# Minibinder design against 40S ribosomal protein S12

Target, eukaryotic 40S ribosomal protein S12: MSGEEAVPVAETPAPAPAPGEPMDLMTALQIVLRKSLAHGGLVRGLHEGAKAVEKHAALLCVLAEDCNQPDYIKLVKALCNEHNVSLINVPSAKSLGEWAGLCKIDSEGKARKVVGCSCVVLKDFGEETEARHVVLEYVKSH

Starting minibinder, 75 residues: QDEDSLEGLSREFRRDLIRNLKYFEEKHERAVEAFWRRLDRTDDDDDEEEIDEFNREFREDENEFIRDFIERYRQ

Backbone model:
Amino acid sequence: MSGEEAVPVAETPAPAPAPGEPMDLMTALQIVLRKSLAHGGLVRGLHEGAKAVEKHAALLCVLAEDCNQPDYIKLVKALCNEHNVSLINVPSAKSLGEWAGLCKIDSEGKARKVVGCSCVVLKDFGEETEARHVVLEYVKSH
Amino acid sequence: QDEDSLEGLSREFRRDLIRNLKYFEEKHERAVEAFWRRLDRTDDDDDEEEIDEFNREFREDENEFIRDFIERYRQ
Repeated sequence: MSGEEAVPVAETPAPAPAPGEPMDLMTALQIVLRKSLAHGGLVRGLHEGAKAVEKHAALLCVLAEDCNQPDYIKLVKALCNEHNVSLINVPSAKSLGEWAGLCKIDSEGKARKVVGCSCVVLKDFGEETEARHVVLEYVKSH
Repeated sequence: QDEDSLEGLSREFRRDLIRNLKYFEEKHERAVEAFWRRLDRTDDDDDEEEIDEFNREFREDENEFIRDFIERYRQ
């Protein structure tokens, strides 16, 4: 293995919420994905994601819906429904790729060279955060 | 028969799909690493169109893979 130089995913900084506003779902999701990634609890892609769901290890699935391919979307939704895994849709695979760390971070802390990601699965939320509560409240009501 | 296939997608179908996805996604990981290495070598800050094209091509390849797999199972 490459030693400490391995950067399998770039660490993507989550944007701070606007001062004085409640944390919105997409901001909360970015933070949740970042914390899960740092904790080693985030898998990217349908192969590892589906394995985690089938083994009952998945806590949350996030699906990008900008692909306009109903078979992919239908398959992911059916898989999550069968195993009672909560699903959150996001509008863009590029955004999801950035939030899952499929990017390079420049000297200003900005994400560059973002590779899109269609699906990610959380196996572990990592640190307790306000963002986790926002996400969990959303999936409970939806 | 198992109960949860909304389009007749069986547990066996889903397991076979997962197995076949391994090869596809390993190729993609290697392609991403090679793509990033190429971009780093050029050090071009105006890579956005090239990156968008890479992402579009991957999404199209992924969608074709899923569609072709499903069609094979529905014959």

The binder has an N-terminal loop and two helices. The first helix crosses the target's helical surface around His47, Glu54 and Leu75 and reaches the Lys113–Gly116 loop. The second runs back from that loop toward target Cys67, Asp71 and Tyr72. All structures and binding effects here are computed, not measured.

Each round alters the working design, the best sequence up to that point. Substitutions always refer to the binder.

Round 1. p.Glu25Pro/p.Asn55His/p.Asn63Asp changes both helices. Glu25 hydrogen-bonds to the backbone of target Leu46 and His47, Asn55 to that of Val114 and Gly116, and Asn63 rests on Gln69. The predicted affinity roughly equals that of the working design, which is retained. Pro25 has no lasting contact, His55 keeps the Gly116 bond, and Asp63 stays on Gln69. New contacts elsewhere, including a salt bridge from binder Arg11 to target Glu82, may offset the losses.

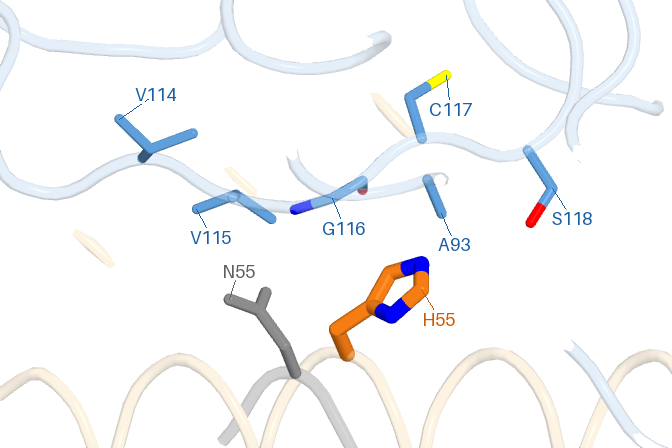
p.Asn55His beside target Val114–Gly116, with the old side chain gray, the new one orange and target residues blue. Here and below, any dashes link polar atoms that lie close in one sampled model; the text follows the consensus of the predictions, so the two can differ.

Round 2. p.Ile18Gln replaces a first-helix residue lying against target Ala50, Lys51 and Glu54, with a backbone hydrogen bond to His47. The substitution is predicted to be about binding-neutral and is not adopted. Gln18 gives up that packing but adds hydrogen bonding to His47, plausibly an even trade.

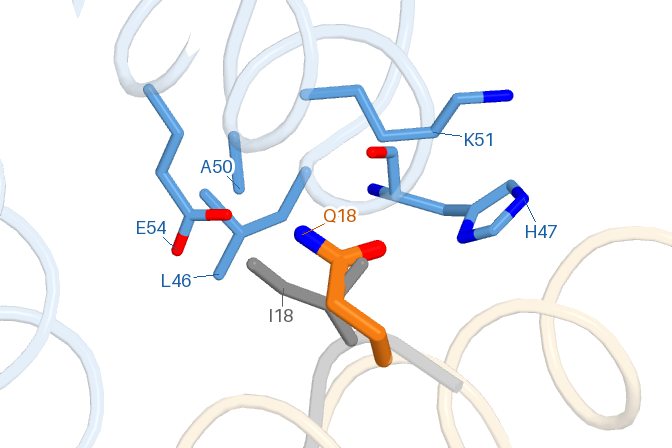
p.Ile18Gln with target His47, Ala50, Lys51 and Glu54.

Round 3. In p.Leu9Tyr/p.Phe13Tyr/p.Arg59Lys, loop residue Leu9 grazes target Leu75, first-helix Phe13 packs against it, and second-helix Arg59 lies on Cys67. Relative to the working design, the variant probably binds about the same in the model, and it is set aside. Neither tyrosine holds a contact, while Lys59 reaches both Asp66 and Cys67. Binder Leu6 settles on target Ala78, perhaps replacing some lost nonpolar contact.

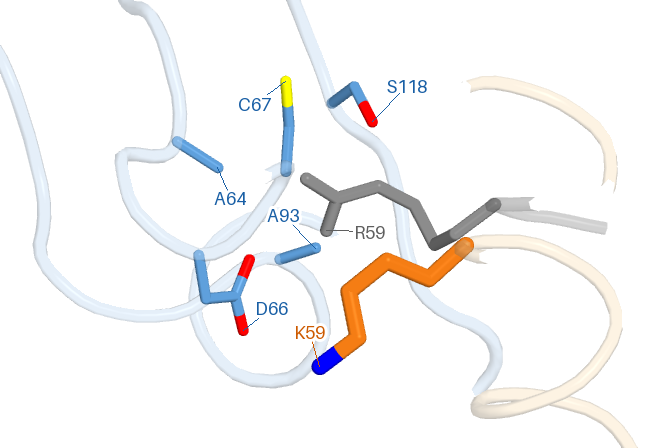
p.Arg59Lys with target Asp66 and Cys67.

Round 4. p.Arg67Ala shortens a second-helix side chain that only brushes target Asp71. In this model, it appears to leave the binder no better or worse at binding, so Arg67 stays. Ala67 makes no persistent contact, and the arginine seems too peripheral to contribute much despite the opposite charge nearby.

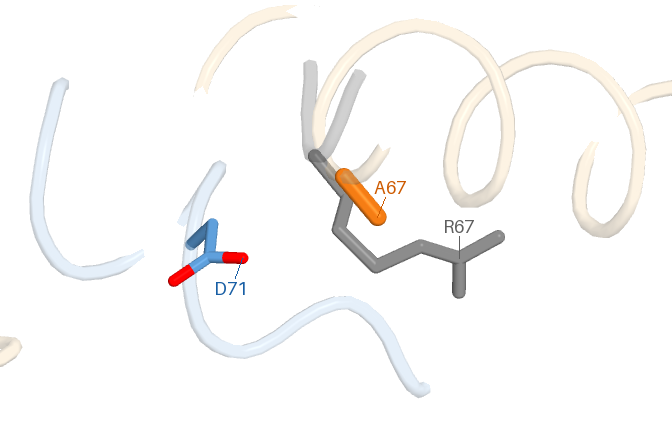
p.Arg67Ala near target Asp71.

Round 5. p.Glu25Met removes the carboxylate that sits against target Gly45 and His47 and bonds to the Leu46 and His47 backbone. Predicted binding goes down, and Glu25 is kept. The variant cannot be placed reliably on the target. Methionine is a poor partner for backbone NH groups, but proline also lacks these bonds and was tolerated in round 1 alongside other substitutions, so their loss is at most a partial explanation.

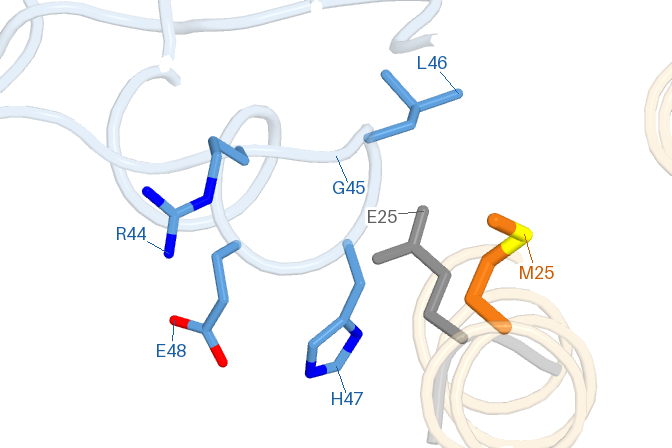
p.Glu25Met, laid onto the earlier design's pose, with target Arg44–Glu48.

Round 6. p.Ile51Val trims a second-helix residue that leans on target Lys113. Against the working design, the variant roughly ties on predicted affinity and is not taken up. Val51 still meets Lys113, suggesting that a smaller branched side chain is enough.

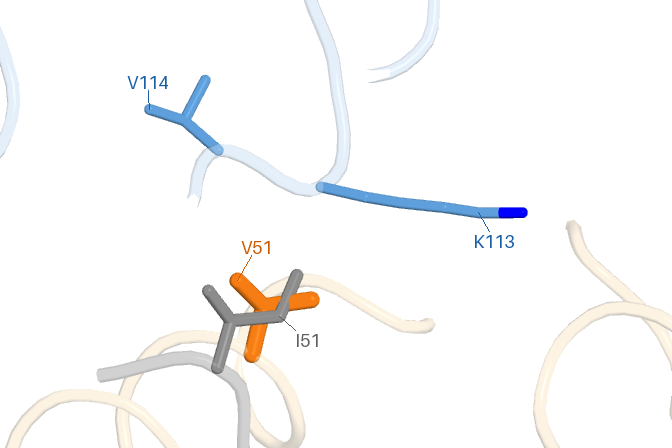
p.Ile51Val with target Lys113 and Val114.

Round 7. p.Leu21Lys/p.Asn55His/p.Glu62Asp alters Leu21, which contacts target Leu46 and His47; Asn55, which bonds to the Val114 and Gly116 backbone; and Glu62, which lies on Tyr72 and bonds to Ser118. The predicted affinity trails far behind that of the working design, and the set is dropped. No dependable binding geometry emerges. His55 was tolerated in round 1, so suspicion falls on placing a charge beside Leu46 or shortening the reach of residue 62, though neither is tested alone.

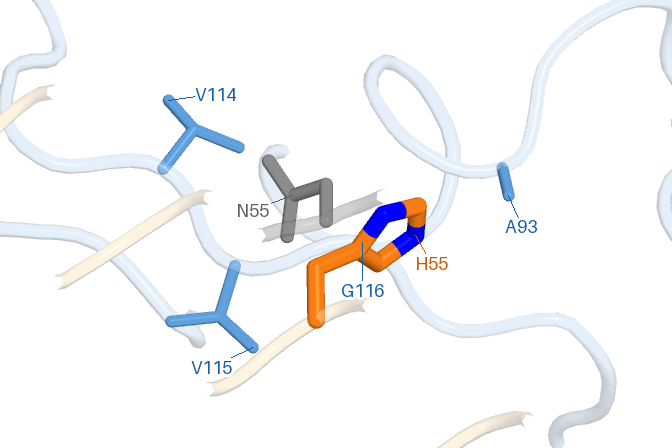
p.Asn55His with target Ala93 and Val114–Gly116.

Round 8. In p.Asp4His/p.Glu48Asp/p.Arg67Trp, loop residue Asp4 has no regular partner, second-helix Glu48 pairs with target Lys94, and Arg67 skims Asp71. The combination is computed to be essentially binding-neutral, leaving the working design unchanged. His4 stays free, Trp67 only grazes Gln69, and the shorter Asp48 loses the salt bridge. That bridge may be dispensable because binder Asp52 also pairs with Lys94.

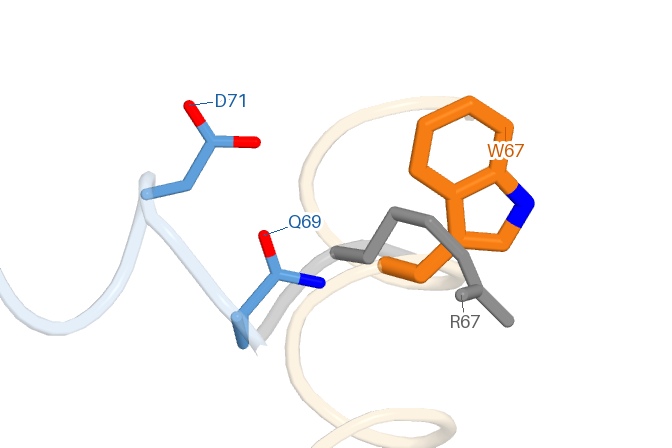
p.Arg67Trp near target Gln69 and Asp71.

Round 9. p.Leu6Val changes an N-terminal loop residue with no consistent target contact. Relative to the working design, the variant is predicted to bind better, and it becomes the new working design. Val6 packs against target Lys74. Its compact, beta-branched side chain may help the loop settle against the lysine's aliphatic stem.

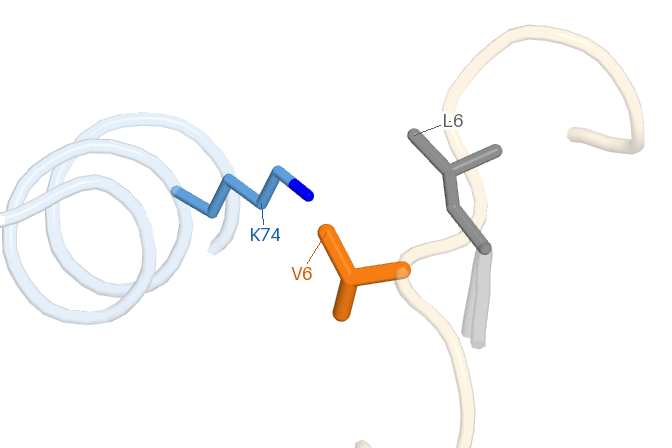
p.Leu6Val at target Lys74, with the old binder laid onto the new pose.

Round 10. In p.Leu39Asn/p.Asp47Glu/p.Ile66Val, first-helix Leu39 rests on target Lys113, second-helix Asp47 barely reaches that lysine, and Ile66 lies against Tyr72. In this model, the set appears to leave the binder worse at binding, and it is discarded. Asn39 adds a backbone hydrogen bond to Lys113, Glu47 pairs with Arg112, and Val66 touches Asp71 and Tyr72. The added polar contacts may not repay the nonpolar surface lost at 39 and 66, but the effects cannot be separated.

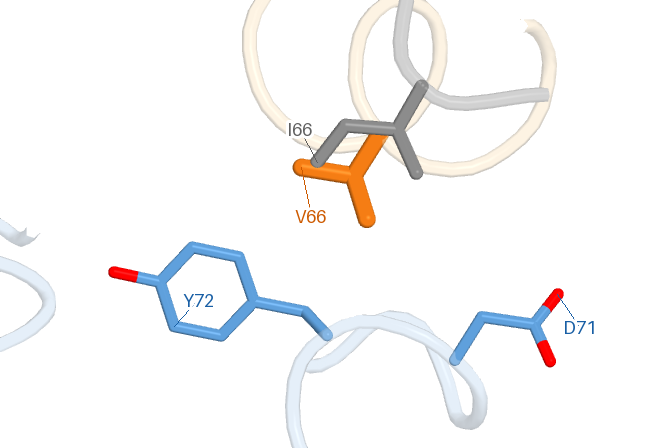
p.Ile66Val with target Asp71 and Tyr72.

Round 11. p.Asp4Pro/p.Leu21Arg/p.Asp40Met replaces Asp4, which grazes target Asn81; Leu21, which packs against Leu46; and Asp40, which pairs with Lys113. Computed binding falls sharply, so the working design stands. The model finds no reliable arrangement of the complex. As in round 7, a positive charge enters the nonpolar surroundings of position 21, a likely cause, although the lost Asp40 carboxylate or the proline could contribute.

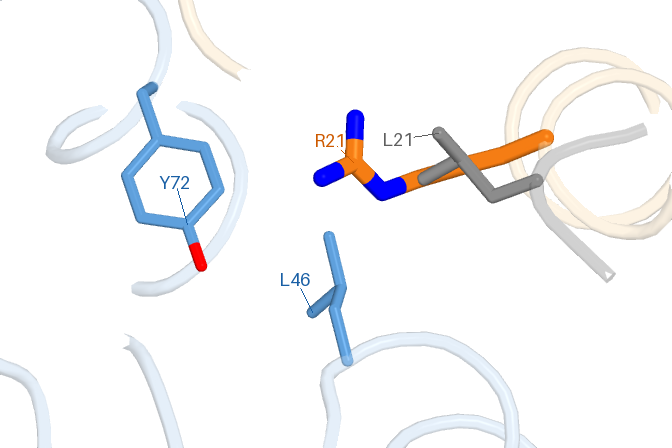
p.Leu21Arg with target Leu46 and Tyr72.

Round 12. p.Lys22Glu reverses the charge of a first-helix residue lying on target His47. Against the working design, the variant loses on predicted affinity, and Lys22 stays. Glu22 still touches His47, so the contacts do not explain the drop. Repulsion is one possibility, since the same target helix carries Glu48 and Glu54.

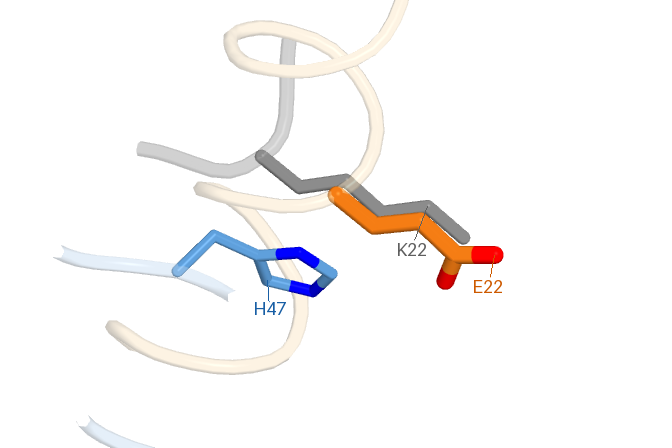
p.Lys22Glu beside target His47.

Round 13. p.Glu25Gln puts an amide in place of the carboxylate bonded to the backbone of target Leu46 and His47. The predicted affinity about equals that of the working design, which keeps Glu25. Gln25 still lies against Gly45 and His47 and bonds to the backbone of Arg44, His47 and Glu48. A negative charge therefore seems unnecessary here.

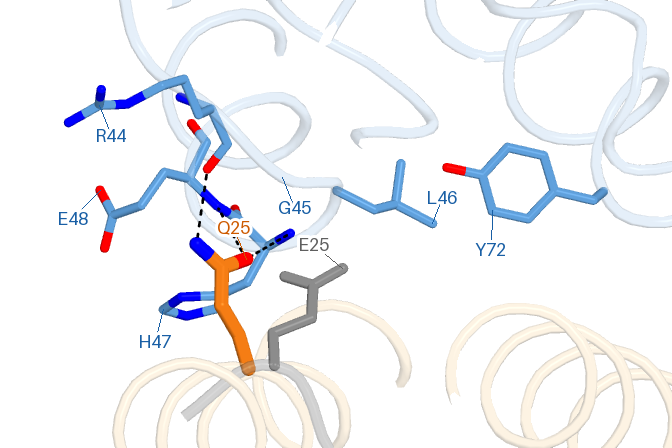
p.Glu25Gln with target Arg44–Glu48 and Tyr72.

Round 14. In p.Lys22Arg/p.Asp61Arg/p.Glu62Arg, Lys22 contacts target His47, second-helix Asp61 has no stable partner, and Glu62 lies on Tyr72. The set is a predicted gain for binding and enters the working design. Arg22 stays on His47, Arg61 remains free, and Arg62 keeps Tyr72 while hydrogen-bonding to Ser118. Arginine's reach may suit position 62, and the added positive charge may complement target Asp66 and Asp71, but no single substitution can be credited.

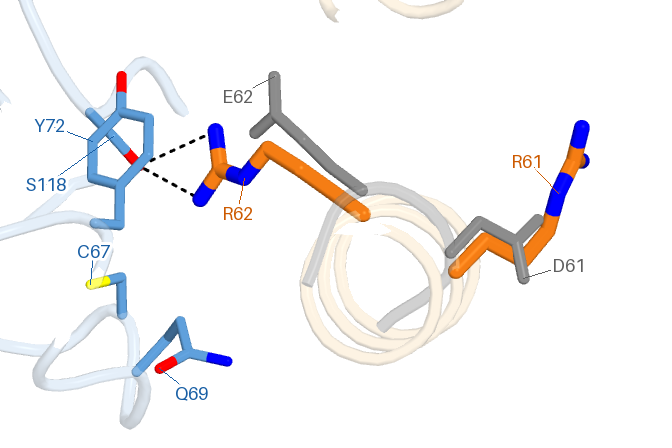
p.Glu62Arg and p.Asp61Arg with target Cys67, Gln69, Tyr72 and Ser118.

Round 15. p.Ile70Asn makes polar a residue late in the second helix that packs against target Asp71. Relative to the working design, it probably binds worse in the model and is not kept. Asn70 hydrogen-bonds to Asp71, but binder Val6, Arg11 and Arg15 lose contacts with target Lys74, Glu82 and Glu54, respectively. The isoleucine may help hold this end of the binder in position.

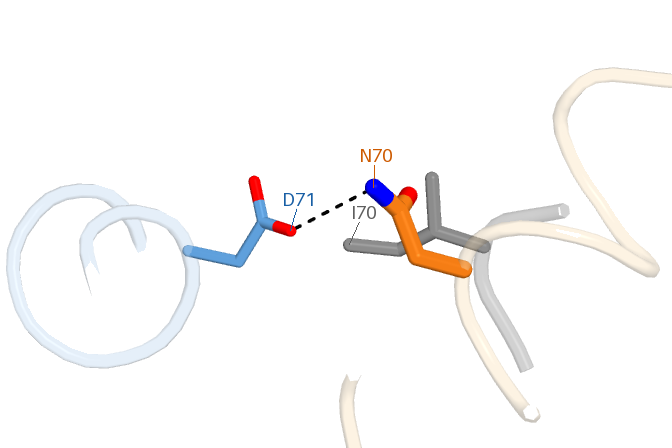
p.Ile70Asn beside target Asp71.

Round 16. p.Leu21Met/p.His28Lys/p.Glu33Arg changes the first helix. Leu21 now only skims target Leu46, Tyr72 and Leu75, His28 grazes Val115 and Gly116, and Glu33 has no lasting contact. In this model, the set appears to leave the binder better at binding, and all three are carried forward. Met21 packs against Tyr72, Lys28 bonds to the Gly116 backbone, and Arg33 stays free. Longer, flexible side chains at 21 and 28 plausibly close small gaps, though their individual shares are unknown.

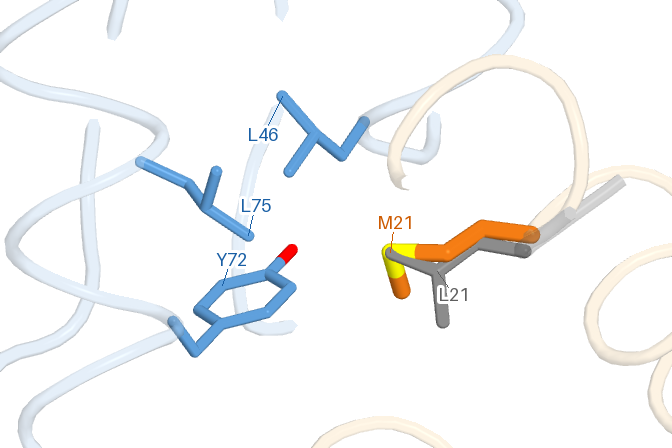
p.Leu21Met with target Leu46, Tyr72 and Leu75.

Round 17. In p.Gly8Leu/p.Glu25Asp/p.Trp36Phe, loop residue Gly8 has no steady partner and Glu25 bonds to the target's Leu46 and His47 backbone. First-helix Trp36 packs against Leu102, Cys103, Lys104 and Val115 and bonds to the Lys113 backbone. Predicted binding goes down steeply, and none is kept. Leu8 brushes Asp71, and Asp25 retains the backbone bonds but loses packing against His47. Phe36 occupies the same pocket without the hydrogen bond, and binder Asp40 loses its Lys113 salt bridge. The missing indole NH is a plausible cause, as is a stiffer loop without glycine.

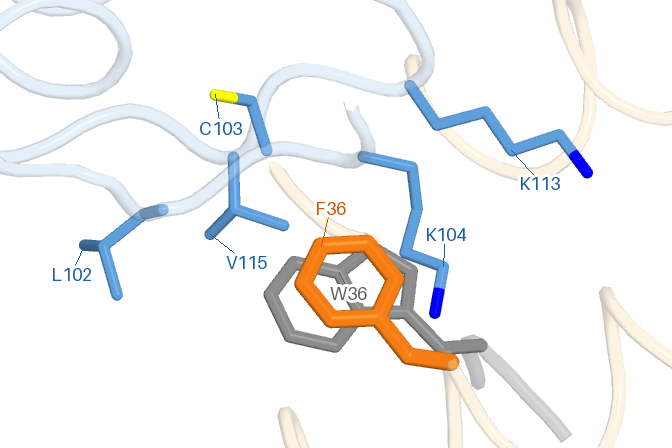
p.Trp36Phe with target Leu102–Lys104, Lys113 and Val115.

Round 18. In p.Asp4Asn/p.Ile18Tyr/p.Arg59Val, Asp4 skims target Asp71, Ile18 sits among Leu46, Ala50 and Leu75, and Arg59 rests on Cys67. Against the working design, the variant roughly ties on predicted affinity and is not adopted. Tyr18 extends to Leu79 and bonds to the Leu75 and Leu79 backbone, Val59 moves to Gln69, and Asn4 grazes Lys74. Binder Met21 loses Tyr72 and Asn63 loses hydrogen bonds, which may cancel any benefit.

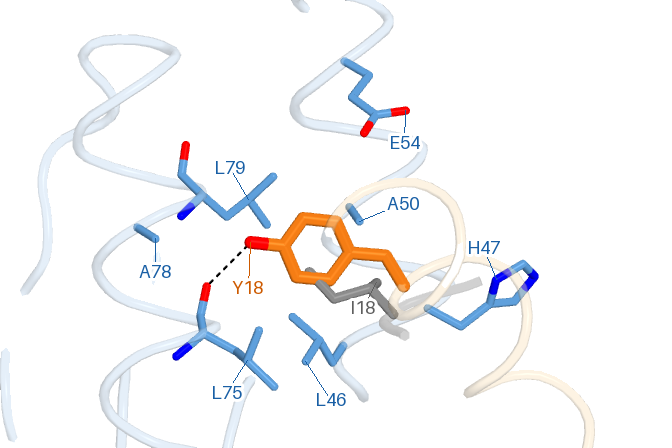
p.Ile18Tyr with target Leu46, Ala50, Leu75 and Leu79.

The best design is that of round 16, carrying p.Leu6Val/p.Leu21Met/p.Lys22Arg/p.His28Lys/p.Glu33Arg/p.Asp61Arg/p.Glu62Arg. It is predicted to bind far better than the start, with a confidently modelled interface.

Final sequence: QDEDSVEGLSREFRRDLIRNMRYFEEKKERAVRAFWRRLDRTDDDDDEEEIDEFNREFRERRNEFIRDFIERYRQ

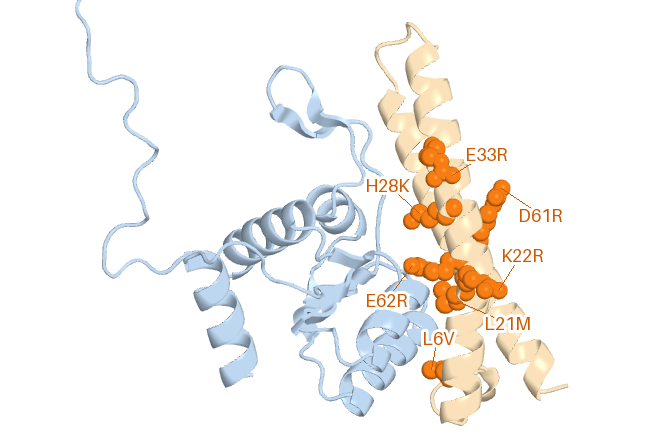
The final complex, with the target pale blue, the binder pale orange and side chains that differ from the start as orange spheres.

The predictions favor nonpolar cover for the target's Leu46, Tyr72 and Leu75, supplied by binder Leu17, Ile18, Met21 and Ile66, with Val6 against target Lys74 and Ile70 against Asp71. At the other end, binder Trp36 supplies both a large ring and a hydrogen-bond donor beside target Leu102–Lys104 and Lys113, while Val32 and Phe54 cover Val115.

Around these patches, the favored polar residues meet the target's backbone: Glu or Gln at binder position 25, Lys at 28, and Asn at 55 and 63. The best design also places arginines at 22 and 62 against target His47 and Tyr72, Arg11 and Arg15 toward the acidic Glu54 and Glu82, and Glu7, Asp40 and Asp52 toward the target's lysines. Binder positions 18, 51, 59 and 67 tolerate the alternatives tried.

The predictions disfavor Glu22, Met25 and Asn70, each tested alone. With less certainty, because they come only in combinations, they also argue against a positive charge at 21, replacing Trp36 with Phe, and reducing the nonpolar side chains at 39 and 66.